# A helical minibinder against an Arm DNA-binding domain

A phenylalanine stands out from a helix of the target, an Arm DNA-binding domain-containing protein from Flavobacteriales. Leucine, isoleucine and threonine side chains continue the surface around it, with charged residues toward either end. The binder is a 90-residue helical miniprotein. All structures and binding effects described here are computed, not measured.

Target sequence: MLEKRLSISFFLKKGRDGGDLRMVYLRIIVDGIARETSISQKWDINRWNQRAGRASGTKEDARTLNFLLDTIVSKINHYKLELVSSGQPITVSVLMDFVQGKGSDKSKVGSVTKVGD

Starting binder: DREIDRVLDEVLRTGRGAERLGRLAASADDRSLRRVQRRLVRFGFDPAAVSARIAPVKFLVRTGDRELAERSFAEHLRRGLARVQREAAQ

Predicted starting complex, target first:
């Protein structure tokens, strides 16, 4: 019995400036194939717990970031289940497109005019 | 939407209406959200904290969790306002 090999993690990417404020990155691994993307949030490396892949401490900004990170993981896992349910293959590219808001999911109601008139 | 501007005025003036603003933010386009962000920064919110506050709204709505987007924005707005008020009191 093979389980799906999905790994979701976060890390801070060192900038060329060498400063403590770094960009938060998401890493998705599916069957050994990895993709990474910025989540457009900066964070202080001195307030980061890399073992947990989360911001450390209980201040509001840390809790806000961790809520976003937890939500991203939850949404990716839910989307994976939808793909399984529809018989679609699970690839790192598909999951990353989901995270980044890419896709062809358009409302079919407005096929005549997209502006709504 | 002009309503979001009026509700934001109320929130900044009285501290009331954060939940209503959260609902409006979840429905707002990017232009309106950027305007809210600029007004919060002008009022004294930390730019980095405001950015962290806006991003969850967009992501949660895009992935189908509008109610959570509304609540998370309202909570962080209230907390940010309290911080600005504390800093003004010292």
């Amino acid at each position: 019995m093979l389980e799906k090999r999905l790994s979701i993690s976060f890390f801070l990417k060192k900038g060329r400036d060498g400063g403590d404020l770094r960009m938060v990155y998401l890493r998705i691994i599916v069957d050994g194939i990895a993709r990474e993307t910025s989540i457009s949030q900066k964070w202080d490396i001195n307030r980061w717990n890399q073992r947990a892949g989360r911001a450390s401490g209980t201040k509001e900004d840390a809790r806000t970031l961790n809520f976003l990170l937890d939500t991203i993981v939850s949404k990716i896992n839910h989307y994976k289940l939808e793909l399984v349910s529809s018989g679609q293959p699970i690839t790192v590219s598909v999951l990353m497109d989901f995270v980044q808001g890419k896709g062809s999911d358009k409302s079919k109601v407005g096929s005549v005019t997209k502006v709504g008139d | 939407d002009r309503e979001i501007d009026r509700v934001l005025d109320e929130v900044l003036r009285t501290g009331r209406g954060a939940e209503r603003l959260g609902r409006l933010a979840a429905s707002a386009d990017d232009r309106s959200l950027r305007r809210v962000q600029r007004r919060l920064v002008r009022f004294g919110f930390d730019p980095a904290a405001v950015s962290a506050r806006i991003a969850p709204v967009k992501f949660l709505v895009r992935t189908g969790d509008r109610e959570l987007a509304e609540r998370s924005f309202a909570e962080h707005l209230r907390r940010g306002l309290a911080r600005v008020q504390r800093e003004a009191a010292q």

At the start, the binder's fourth helix sets Pro56 against target Leu68, Phe59 against target Ile72 and Lys75, and Leu60 against target Thr71. Its fifth helix meets the target's phenylalanine, Phe67, through Ser72. Each mutant is made from, and compared with, the incumbent, the best design so far.

## Ala25Ile

With Ala25Ile, the binder's predicted hold on the target loosens. Binder Ala25, in helix 2, has no lasting target contact, and the mutant cannot be placed reliably. The larger, branched side chain may disturb the binder's own packing.

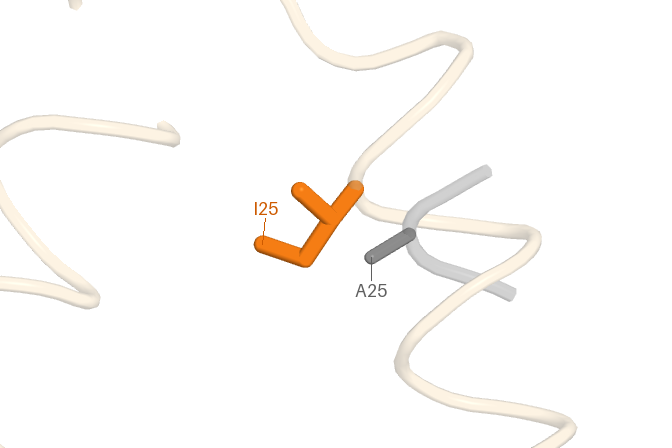
Ala25Ile, with the old side chain gray and the new one orange; target residues, blue in close-ups, are too distant to appear. In every panel, a dashed line is a polar contact in that particular model; the description keeps to bonds found in a majority of the models.

## Glu75Tyr

Glu75Tyr is predicted to weaken binding. Binder Glu75, in helix 5, has no regular partner on the target, and an aromatic ring in its place leaves the docking uncertain. The contacts do not explain the loss.

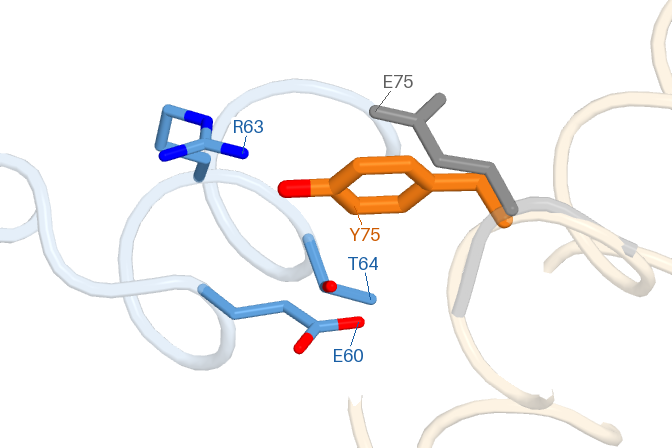
Glu75Tyr, overlaid on the incumbent's pose, with target Glu60, Arg63 and Thr64.

## Arg62Thr

The modelled interaction of the Arg62Thr mutant loses strength against the incumbent. Binder Arg62, late in helix 4, hydrogen-bonds to the backbone of target Val99 and rests against Gly101; the mutant finds no dependable position. Those contacts need not be the cause, since threonine's branched side chain may itself suit the helix poorly.

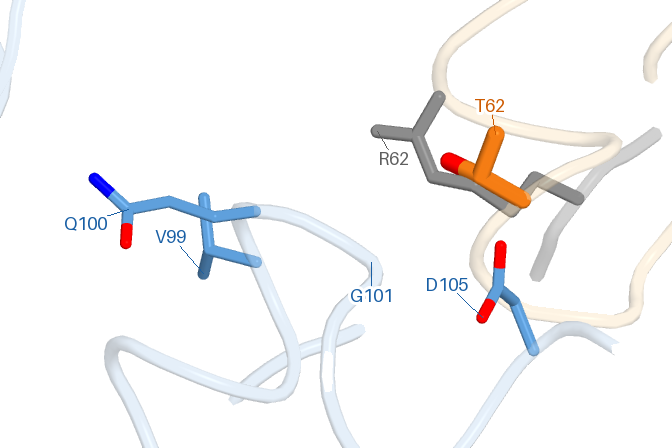
Arg62Thr with target Val99, Gln100, Gly101 and Asp105.

## Arg83Gln

Following Arg83Gln, the target is expected to be bound better, and this mutant becomes the incumbent. Binder Arg83, in helix 5, forms a salt bridge with target Glu60, whereas glutamine makes no persistent contact. The bridge appears dispensable, though its loss does not explain the gain.

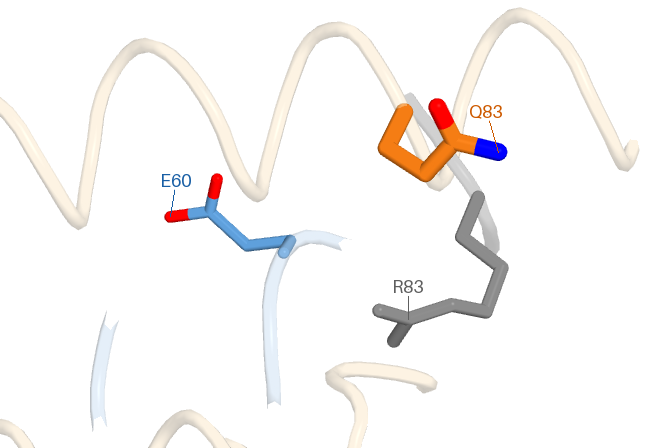
Arg83Gln with target Glu60.

## Leu68Gln

With Leu68Gln, the computed hold loosens sharply. The binder's Leu68, in helix 5, does not steadily touch the target, yet the mutant has no well-defined docking. A polar amide may undermine hydrophobic packing between the binder's helices.

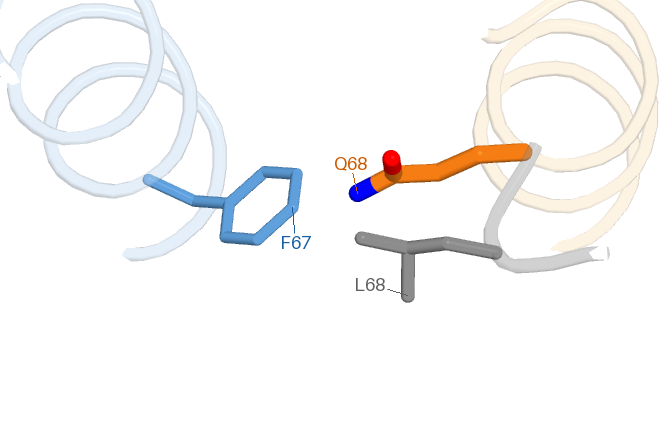
Binder Leu68Gln with target Phe67.

## Glu75Arg

Glu75Arg weakens predicted binding. Binder Glu75 has no stable target contact to lose, but reversing its charge leaves the complex ill-defined. Since tyrosine also fares worse, the glutamate may help stabilize the arginine-rich binder itself.

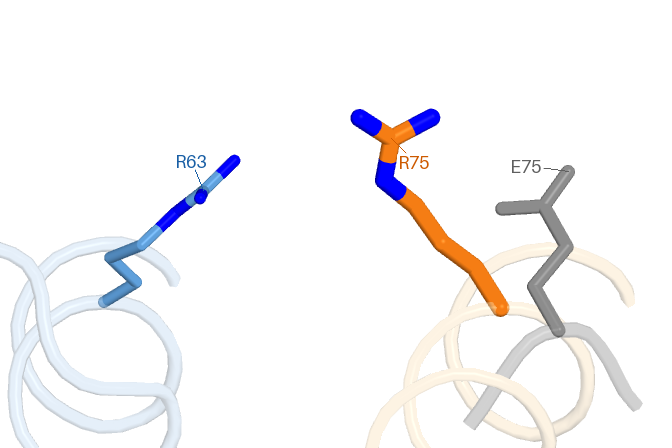
Glu75Arg with target Arg63.

## Asp65Gln

The Asp65Gln mutant's modelled interaction loses much strength. In the incumbent, Asp65 sits in the loop between helices 4 and 5 and forms a salt bridge with target Lys75. Neutral glutamine cannot supply that charge pairing, which may be why the mutant lacks a convincing fit.

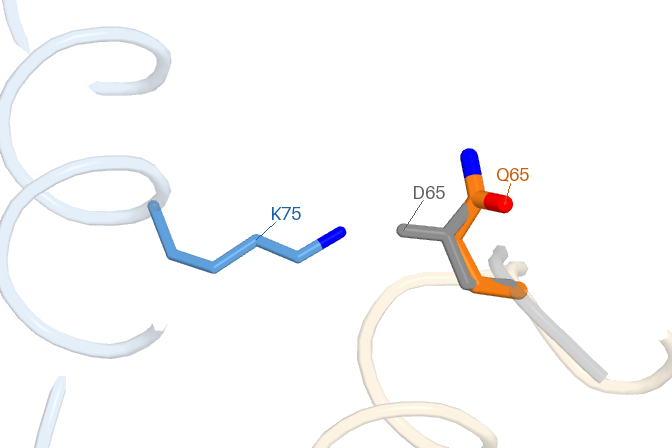
Asp65Gln, overlaid on the incumbent's pose, with target Lys75.

## Phe59Trp

Following Phe59Trp, the target is predicted to be bound far worse. Binder Phe59 lies against target Ile72 and Lys75, while the tryptophan mutant cannot be seated with confidence. The space probably accepts a phenyl ring but not the larger indole.

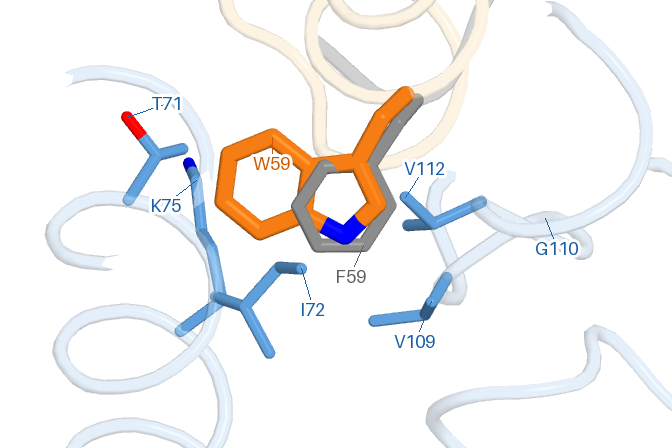
Phe59Trp, overlaid on the incumbent's pose, with target residues including Thr71, Ile72 and Lys75.

## Lys58Glu

With Lys58Glu, the predicted hold slackens greatly. Binder Lys58, in helix 4, has no sustained target contact, and the mutant's placement is unresolved. Direct contacts offer no explanation for the cost of this charge reversal.

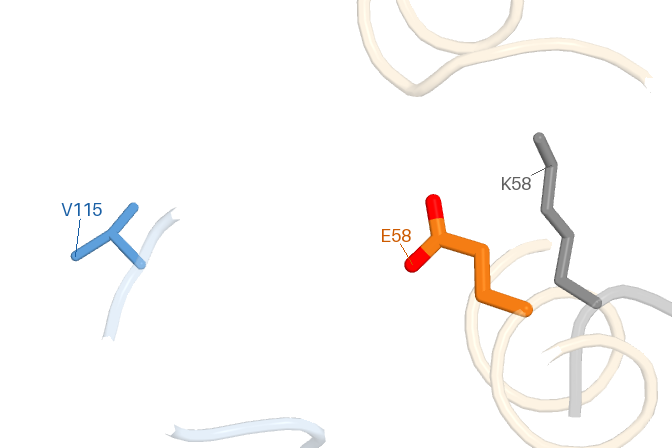
Lys58Glu with target Val115.

## Gly64Thr

Gly64Thr greatly weakens computed binding. Binder Gly64 makes no consistent target contact, and threonine leaves the binding mode in doubt. Glycine allows backbone angles that threonine resists, and the loop after helix 4 may need them.

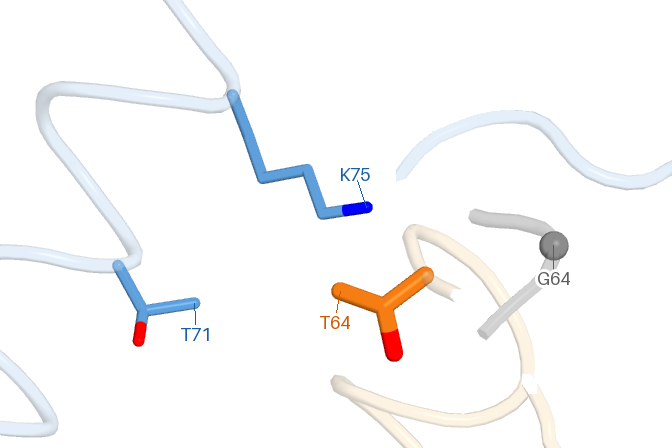
Gly64Thr, overlaid on the incumbent's pose, with target Thr71 and Lys75.

## Thr63Pro

The Thr63Pro mutant's predicted interaction falls far below the incumbent's. Binder Thr63 leans on target Lys75 and hydrogen-bonds to it through both backbone and side chain. Proline, which yields no reliable complex, lacks the hydroxyl and probably distorts the end of helix 4.

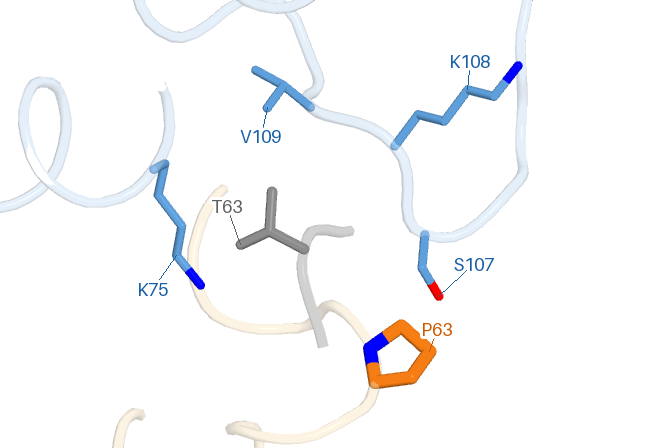
Thr63Pro, overlaid on the incumbent's pose, with target Lys75, Ser107, Lys108 and Val109.

## Asp65Lys

Following Asp65Lys, the target is expected to be bound far worse. A positive charge replaces the binder's salt-bridge partner for target Lys75, and no clear docking emerges. Repulsion may contribute, but the glutamine result suggests that losing aspartate is damaging enough.

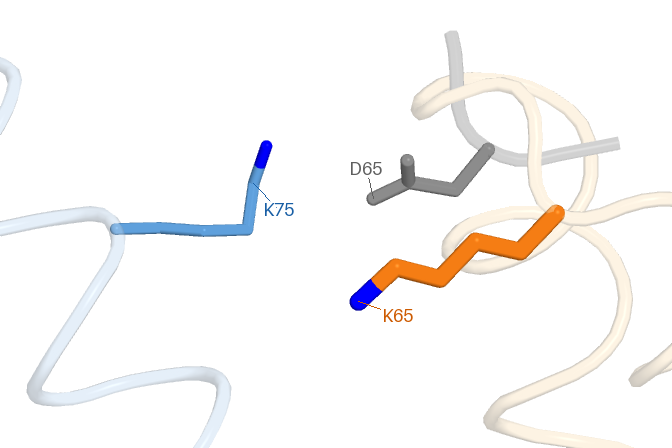
Asp65Lys with target Lys75.

## Arg53Met

With Arg53Met, the modelled hold tightens greatly, and the change joins Arg83Gln in the incumbent. Binder Arg53, in helix 4, lies against target Phe67. Methionine only grazes target Thr64, while binder His76 now meets Phe67. Removing a bulky charge beside the ring may let helix 5 settle against it.

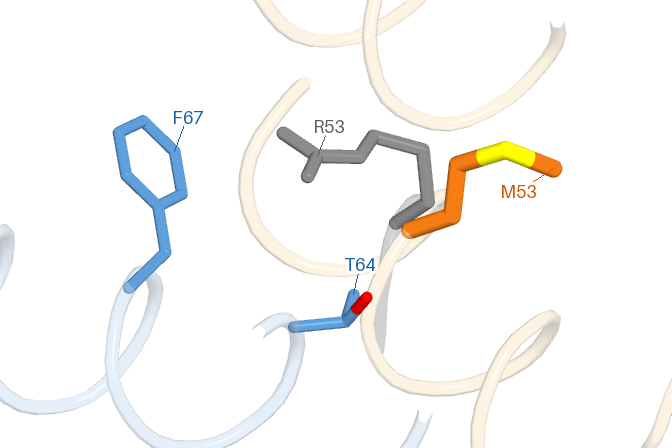
Arg53Met with target Thr64 and Phe67.

## Pro56Ala

Pro56Ala greatly improves predicted binding and is carried forward. Binder Pro56 touches target Leu68; alanine touches both Leu68 and Phe67. The binder shifts, and its Leu60 also reaches Phe67. Alanine restores a backbone hydrogen-bond donor, so helix 4 may become more regular and fit the hydrophobic patch more closely.

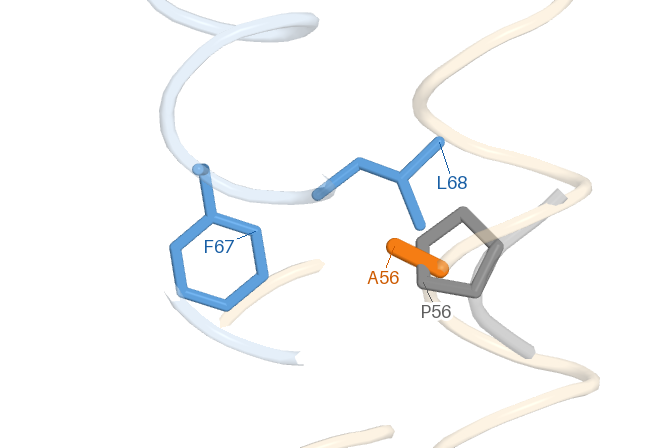
Pro56Ala with target Phe67 and Leu68.

## Arg79Thr

The Arg79Thr mutant's computed interaction keeps about the strength of the incumbent, which stays. Binder Arg79, in helix 5, forms a salt bridge with target Glu60 but lies near the like-charged target Arg63. Threonine still touches Glu60, now joined by binder Ala49. Lost attraction and relieved repulsion may roughly cancel.

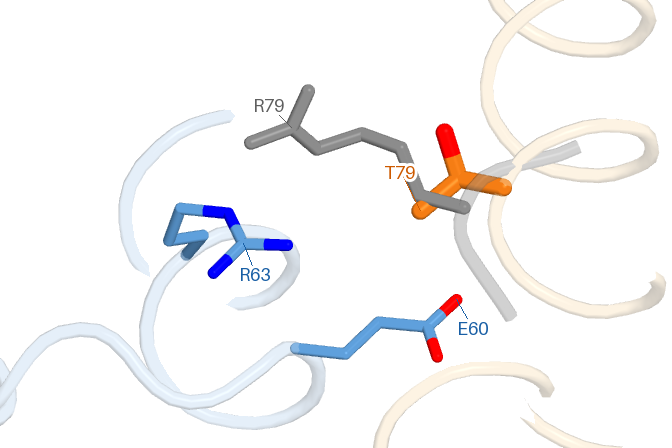
Arg79Thr with target Glu60 and Arg63.

## Arg79Gln

Following Arg79Gln, the target is predicted to be bound about as well, and the change is not kept. Glutamine trades arginine's contacts with target Glu60 for a hydrogen bond to target Arg63. Binder Ala49 and the backbone of Gly80 pick up Glu60, while binder Ala48 leaves target Trp43. These exchanges appear to balance.

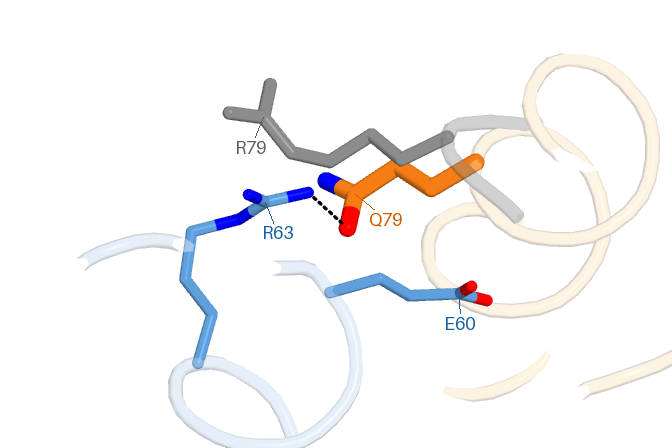
Arg79Gln with target Glu60 and Arg63.

## Ser27Glu

With Ser27Glu, the predicted hold is essentially unchanged, and serine stays. Neither side chain engages the target from binder helix 2, so the added charge is probably too remote to matter.

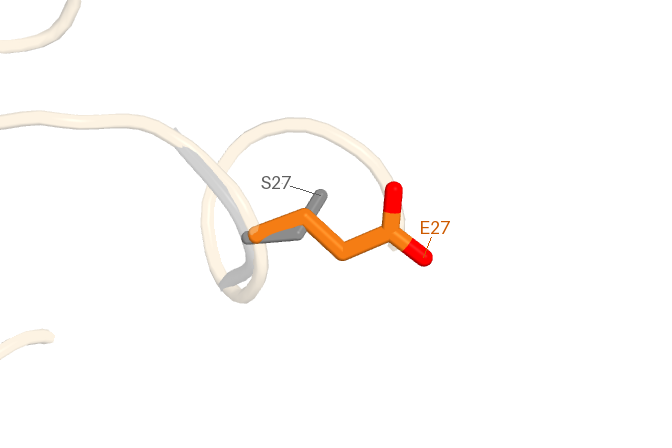
Ser27Glu, with no target residue near enough to draw.

## Arg62Gly

Arg62Gly has little effect on modelled binding and is not adopted. Glycine gives up arginine's hydrogen bonds to the backbone of target Phe98 and Val99 and its contact with Gly101, while binder Asp65 gains packing against target Lys75. Arginine's contacts thus seem dispensable here; the earlier loss with threonine may reflect its shape or the different incumbent.

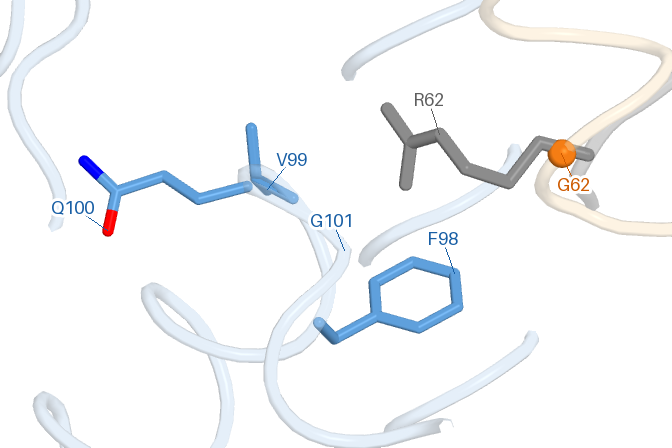
Arg62Gly with target Phe98, Val99, Gln100 and Gly101.

## Arg53Met + Pro56Ala + Arg83Gln

The best design combines these changes. It has a confidently modelled interface and is predicted to bind far better than the starting binder.

Final binder: DREIDRVLDEVLRTGRGAERLGRLAASADDRSLRRVQRRLVRFGFDPAAVSAMIAAVKFLVRTGDRELAERSFAEHLRRGLAQVQREAAQ

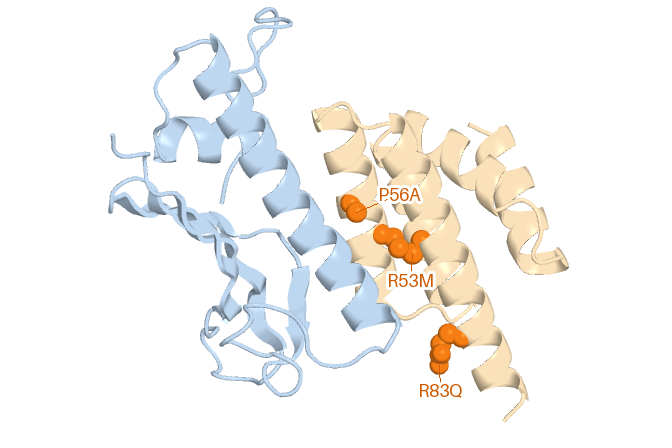
The final complex, with the target pale blue, the binder pale orange and the side chains of Met53, Ala56 and Gln83 as orange spheres.

## What the target wants

The predictions favor a helix with uncharged, closely fitting side chains over target Thr64, Phe67, Leu68, Thr71 and Ile72. In the binder, that means methionine rather than arginine at 53, alanine rather than proline at 56, and phenylalanine rather than tryptophan at 59, with Leu60, Ser72 and His76 gathered around the target's Phe67. For target Lys75, they favor binder Thr63 and a negatively charged Asp65, linked by Gly64.

The edges are more tolerant: binder position 79 accepts threonine or glutamine, 83 does better with glutamine than arginine, and 62 accepts glycine in the final design, though threonine fares worse earlier. The predictions disfavor proline at 63, loss of the aspartate at 65, and the replacements tried at binder Ala25, Lys58, Gly64, Leu68 and Glu75, which may support the fold without steadily touching the target.